The target is an mRNA interferase from Bacteroidota, possibly a single domain of it: MVKQYDVYWVDLNPTIGAEMQKIRPCVIVSPKELNIHLDTVIIIPITSAIHGYPYRVGCQLMDRDGEIATDQIRTIDKRRLKSRIATLTTDEIAKLQDILHQMFCE

The starting binder is a nanobody, numbered sequentially along its chain: QVQLVESGGGLVQAGGSLRLSCTASGRTSSLYSMAWFRQAPGKEREFLATVYVSSGSTYYMDSVKGRFTISRDKGKNTVYLQMDSLKPEDTAVYYCTASETDDFLFDYWGQGTQVTVSS

Folding the sequences together gives this model.
Amino acid sequence: MVKQYDVYWVDLNPTIGAEMQKIRPCVIVSPKELNIHLDTVIIIPITSAIHGYPYRVGCQLMDRDGEIATDQIRTIDKRRLKSRIATLTTDEIAKLQDILHQMFCE
Amino acid sequence: QVQLVESGGGLVQAGGSLRLSCTASGRTSSLYSMAWFRQAPGKEREFLATVYVSSGSTYYMDSVKGRFTISRDKGKNTVYLQMDSLKPEDTAVYYCTASETDDFLFDYWGQGTQVTVSS
């Protein structure tokens, strides 16, 4: 069962253009109701290459600073999901929710 | 550019121990981290542990924390996975991996070594 705000290793290959490539951590952002019924999930990749771009959200993953690259949000087939790494903390979830609201609703 | 060779796999009884080795060769000066994954029959590859080359810091998944220890021999470009208190569910092909970037990527993979834990 794939849960919202869990972080998975995801195979993003093949990709095109400026899309983030390779197998990398991604946080599940689609809600439980969609995750139960669909063959797809909505994810946001996480990078350790901290640039501080607008709307990106800081996190900790595997005891390292990471950046949730909200600008790279996408829908993927569940077959791209590999193993689970972690779950975002309550504080990280709150920051992410606030930023997603700003991006799409303001 | 970097080759990884695992060794030390085999058959072991439950409760036993095994030590895996992985030696990196080639352009190893650019490596950021080395890590271990495993793949049990019919399952996806699972991340287990990593060691960061510069700091020597380690990170473990909860499923193996306290039972497995990753370590590195700086002089030999070798990483080890000490596996204690082995269980039948630890049966898998174990892969050594390495990364050249701090971007959570796995650039290089070894061939894998089989570990079989009998009950």

The site is mostly strands. The binder's CDR3 lies against a largely nonpolar patch (target W9, P25, I46, L61, M62) edged by R24, T47, S48 and R64, while CDR2 meets target M62 and D63. Every structure and binding outcome here is computed, not measured. Mutations always refer to the binder, and the starting design is the first running best.

Trial 1. F104 sits in the nonpolar patch, Y32 in CDR1 touches target R64, D102's backbone bonds to target S48, and D107 grazes target K22. What happens to predicted affinity with Y32F, D102V, F104L and D107S?

Result: Predicted affinity falls. No reliable pose emerges; leucine may fill the patch less well.

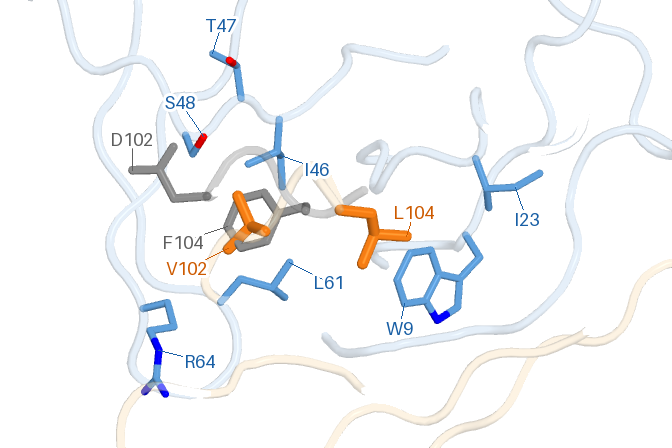
F104L and D102V near target W9, I46 and S48, with old side chains gray, new ones orange and target residues blue. Only one of the repeated predictions is pictured each time, with dashes for its possible hydrogen bonds; some don't hold up in repeat predictions, and the text doesn't count them.

Trial 2. Y32 and Y52 (CDR2) touch target R64, Y59 (CDR2) meets target M62 and D63, and F104 covers the patch. Do Y32I, Y52F, Y59R and F104P leave predicted binding better or worse?

Result: Worse, with the pose uncertain. Proline removes an aromatic ring and constrains the loop, either of which could contribute.

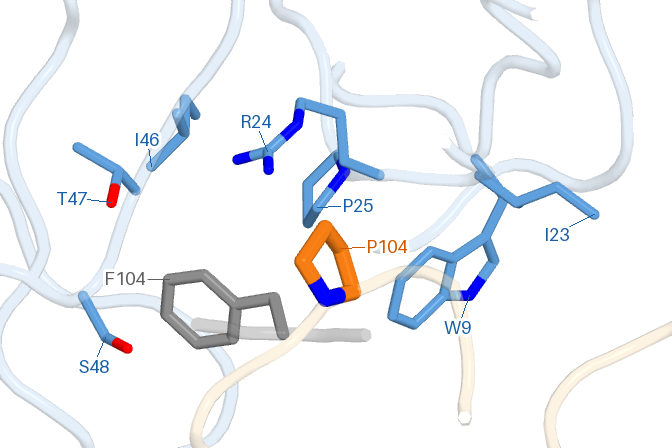
F104P overlaid on the earlier pose, near target P25 and I46.

Trial 3. Y59F alters the ring against target M62 and D63, and F104N the residue against the patch. Is this variant predicted to bind worse than the running best?

Result: Yes, and it has no dependable pose. A small polar amide probably suits these greasy surroundings poorly.

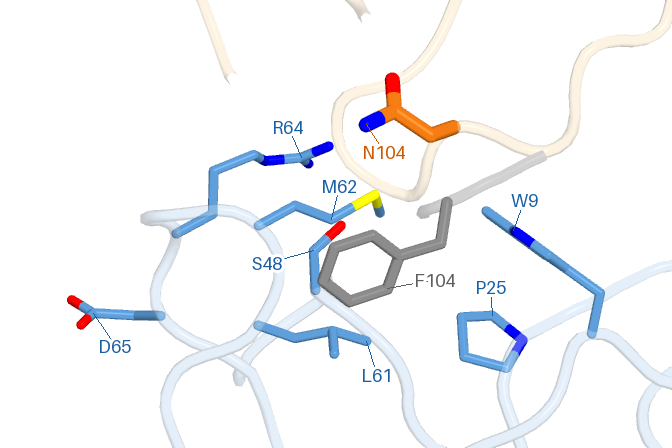
F104N overlaid on the earlier pose, near target L61 and M62.

Trial 4. Y52 touches target R64, D102 target S48, F104 the patch and F106 target W9. Do Y52D, D102E, F104M and F106V favour or disfavour predicted binding?

Result: They disfavour it, and the binder cannot be placed with confidence. Stripping several aromatic rings may cost too much packing.

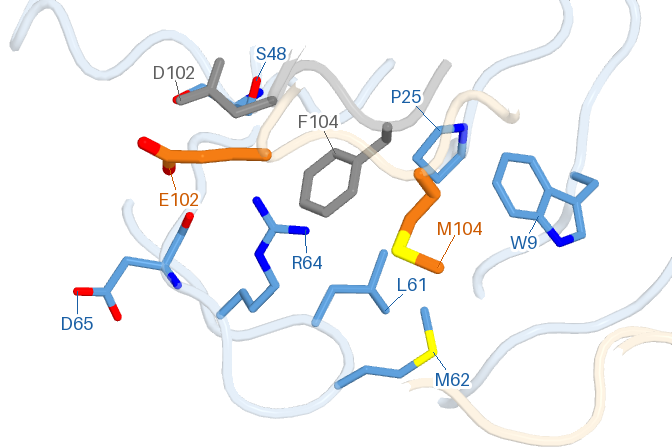
F104M and D102E near target S48, L61 and M62.

Trial 5. D102 bonds to target S48, F104 occupies the patch and L105 leans on target R24. Claim: the D102S, F104V, L105F variant and the running best have about equal predicted affinity. True or false?

Result: False; the variant is predicted to bind worse. Its pose is unresolved, but valine may be too short for the patch.

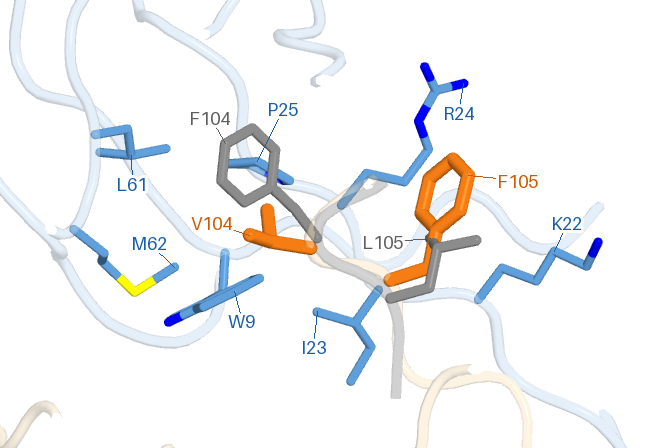
F104V and L105F near target R24, P25 and L61.

Trial 6. Y59 rests on target M62 and D63, while D103 forms a salt bridge with target R24 and hydrogen bonds with T47 and S48. How does predicted affinity respond to Y59I and D103Q?

Result: It falls. Without a trustworthy pose, losing the ring cannot be separated from losing the charge.

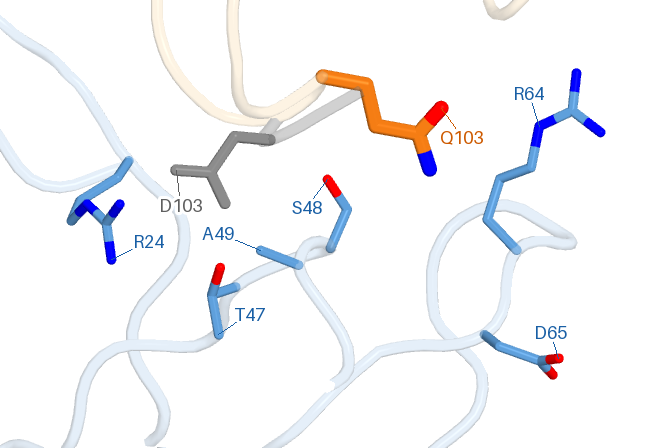
D103Q near target R24, T47 and S48.

Trial 7. Y59 meets target M62 and D63, D102 and D103 bond along the polar edge, and F104 lies in the patch. Is predicted binding better or worse with Y59F, D102Q, D103V and F104W?

Result: Better, and all four mutations carry forward. W104 covers the patch and also reaches target W9 and G66. Q102 hydrogen-bonds to target T47 and S48, F59 keeps tyrosine's contacts, and V103 gives up the salt bridge. The larger ring and new polar bonds plausibly outweigh that loss.

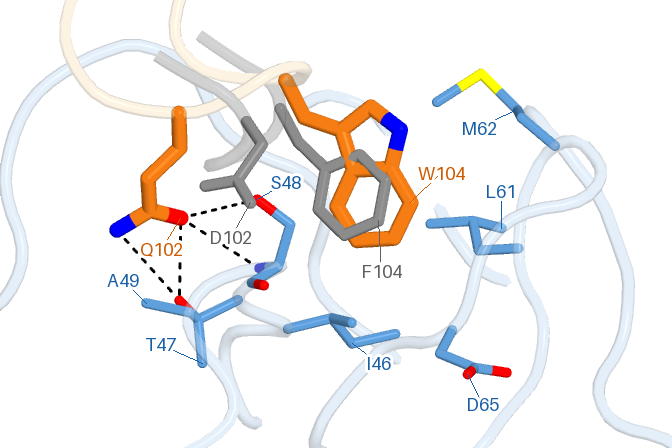
F104W and D102Q near target T47, S48, L61 and M62.

Trial 8. F59 touches target M62 and D63, and F106 packs against target W9. Is the F59Y, F106L variant expected to bind worse than the running best?

Result: No, it is predicted to bind far better, and both mutations are kept. L106 touches target W9 and I23, and its backbone hydrogen-bonds to that of I23. Y59 retains M62. CDR3 may now sit better against the target strand, though neither mutation can be credited alone.

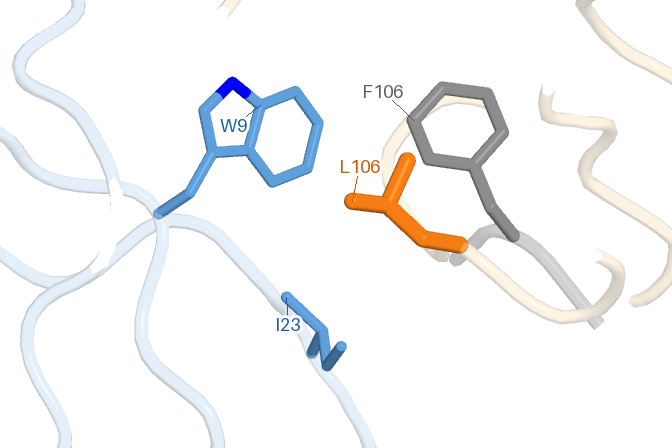
F106L beside target W9 and I23.

Trial 9. Y59 touches target M62, V103 touches target R64, and D107 now forms a salt bridge with target K22. Comment on whether Y59W, V103I and D107G favour predicted binding.

Result: They favour it, giving a new running best. W59 spans target M62, D63 and I85, and I103 reaches target S48 as well as R64. G107 makes little contact, but binder E100 now pairs with K22. Broader packing may explain the gain, despite Q102 losing its bonds to S48.

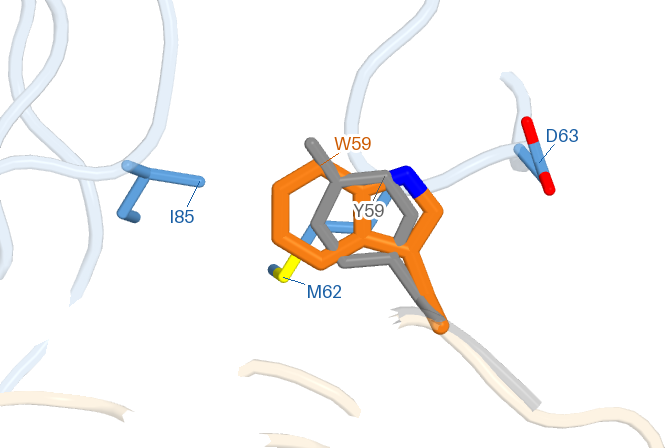
Y59W beside target M62, D63 and I85.

Trial 10. T58 grazes target D63, and L106 packs against target W9 and I23. Claim: T58S with L106F leaves predicted binding about equal. True or false?

Result: True, so the running best stays. S58 has no lasting contact. F106 loses the packing on I23 but keeps W9 and the backbone bond, suggesting that either hydrophobic side chain serves in this setting.

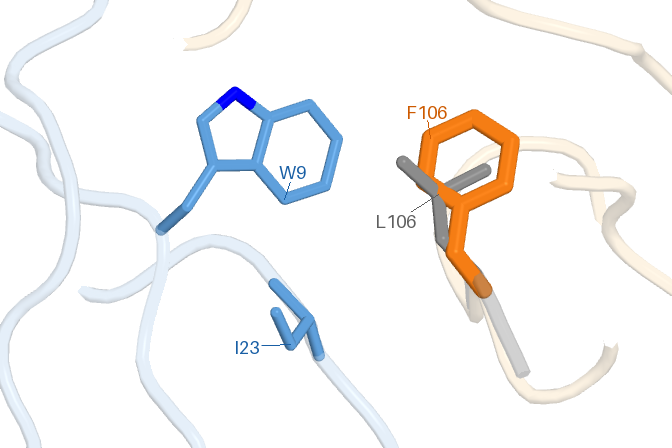
L106F beside target W9 and I23.

Trial 11. Y52 hydrogen-bonds to the backbone of target M62 and touches R64, L105 rests on target R24, and L106 on target W9 and I23. What do Y52F, L105S and L106S do to predicted affinity?

Result: It falls sharply. F52 cannot make the hydrogen bond, S105 leaves R24, and S106 keeps I23 but loses W9. The missing hydroxyl and the lost nonpolar packing are both plausible causes.

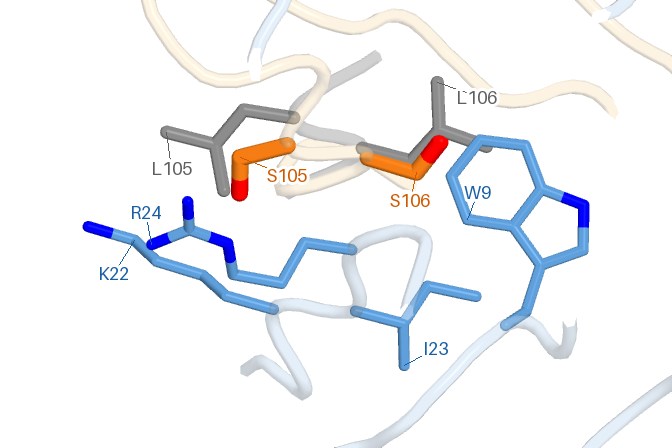
L106S and L105S near target W9, I23 and R24.

Trial 12. Y52 and W59 both contact target M62, L106 meets target W9 and I23, and G107 skims target M20 to K22. Do Y52R, W59F, L106G and G107R make predicted binding better or worse?

Result: Far worse, with no credible pose. Glycine offers W9 no side chain, and the arginines may be repelled by target R64 and K22.

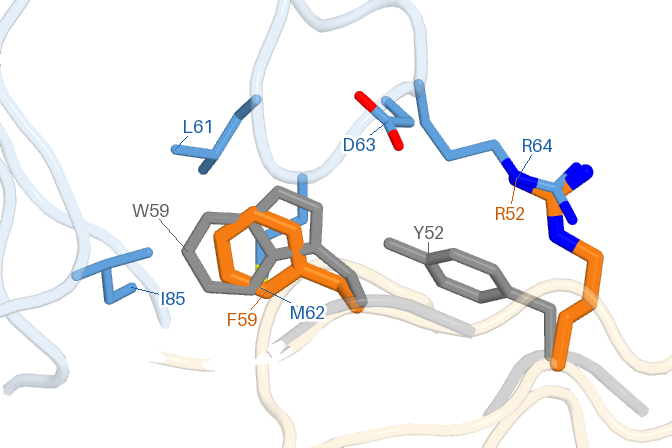
W59F and Y52R overlaid on the earlier pose, near target M62, R64 and I85.

Trial 13. T50 brushes target M62, I103 touches target S48 and R64, L105 target R24, and L106 target W9 and I23. Is the T50R, I103L, L105F, L106S variant predicted to bind worse?

Result: Yes, much worse, and its placement is uncertain. Serine at 106 again accompanies a large drop, though arginine might also crowd M62.

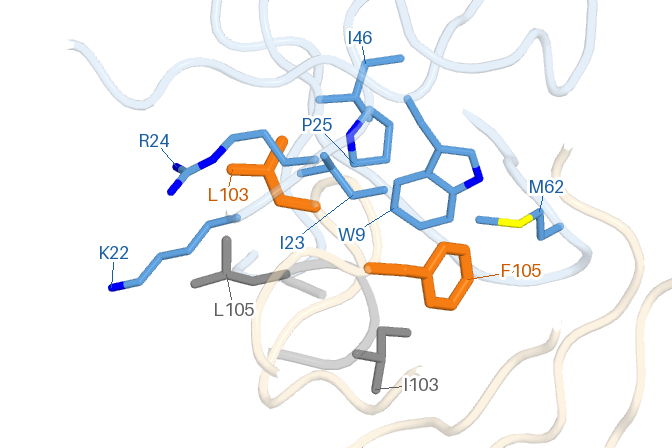
I103L and L105F overlaid on the earlier pose, near target I23, R24 and P25.

Trial 14. Y52 bonds to target M62 and L105 touches target R24, while T58 and Y108 graze target D63 and M20 respectively. Are Y52G, T58Y, L105P and Y108F expected to favour or disfavour binding?

Result: They strongly disfavour predicted binding, and no firm pose appears. Glycine removes Y52's contacts, and proline may distort the backbone beside L106.

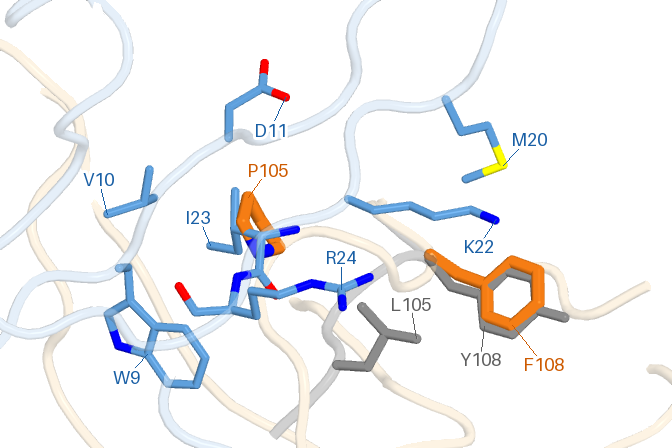
L105P and Y108F overlaid on the earlier pose, near target M20, I23 and R24.

Trial 15. Y52 hydrogen-bonds to the backbone of target M62, and Q102 to target T47. Claim: Y52F with Q102L leaves predicted affinity about unchanged. True or false?

Result: False; the variant is predicted to bind far worse and lacks a reliable pose. Neither new side chain can hydrogen-bond, suggesting that at least one of those bonds matters.

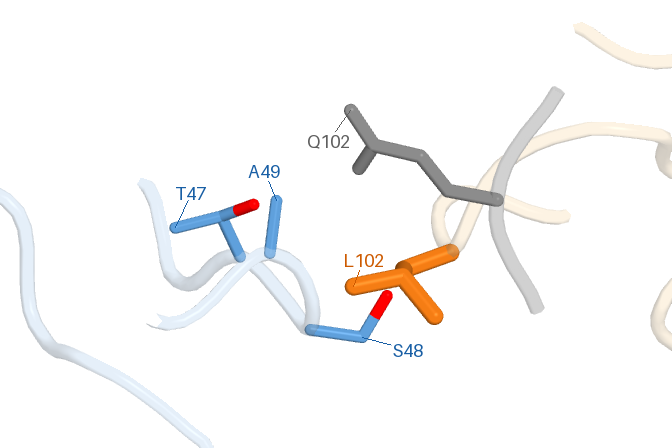
Q102L overlaid on the earlier pose, near target T47 and S48.

Trial 16. S57 has no stable target contact, I103 touches target S48 and R64, L105 target R24, and L106 target W9 and I23. What happens to predicted affinity with S57R, I103V, L105S and L106M?

Result: It holds steady, and the running best is retained. R57 also makes no stable contact, V103 keeps R64, S105 hydrogen-bonds to R24, and M106 preserves W9 packing and the I23 backbone bond. Serine is tolerable at 105 here, pointing to Y52F or L106S as likelier causes in trial 11.

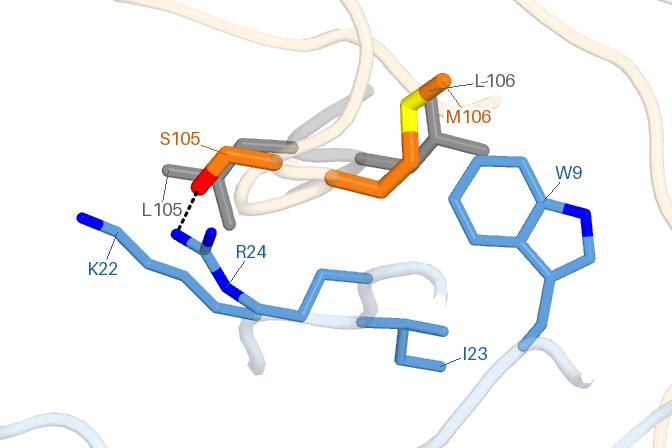
L106M and L105S near target W9, I23 and R24.

The overall best is the design from trial 9, carrying Y59W, D102Q, D103I, F104W, F106L and D107G. Its modelled interface is confident, and it is predicted to bind far better than the start: QVQLVESGGGLVQAGGSLRLSCTASGRTSSLYSMAWFRQAPGKEREFLATVYVSSGSTWYMDSVKGRFTISRDKGKNTVYLQMDSLKPEDTAVYYCTASETQIWLLGYWGQGTQVTVSS

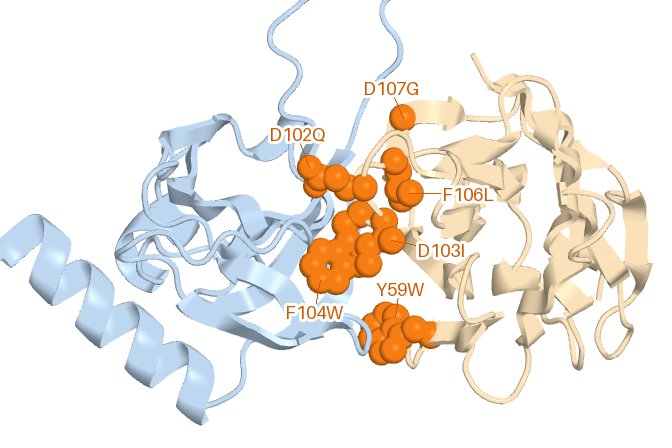
The final complex, with the target pale blue, the binder pale orange and side chains that differ from the start as orange spheres.

Since no mutation was tested alone, the lessons for each position are inferences. The predictions favour a large aromatic at binder 104, with tryptophan covering the target's nonpolar patch, and a sizeable hydrophobe at 106 (leucine, phenylalanine or methionine) against target W9, its backbone bonded to I23. In CDR2 they favour tyrosine at 52, bonding to the backbone of target M62, and an aromatic at 59, where tryptophan extends to target I85.

At the edge, they favour glutamine at 102 for target T47 and accept valine or isoleucine at 103 against target R64. Position 105 tolerates leucine or serine beside target R24. Binder E100 pairs with target K22, and framework F37 and F47 add packing on target W9.

The predictions argue against non-aromatic residues at 104, serine or glycine at 106, proline at 104 or 105, and replacing Y52.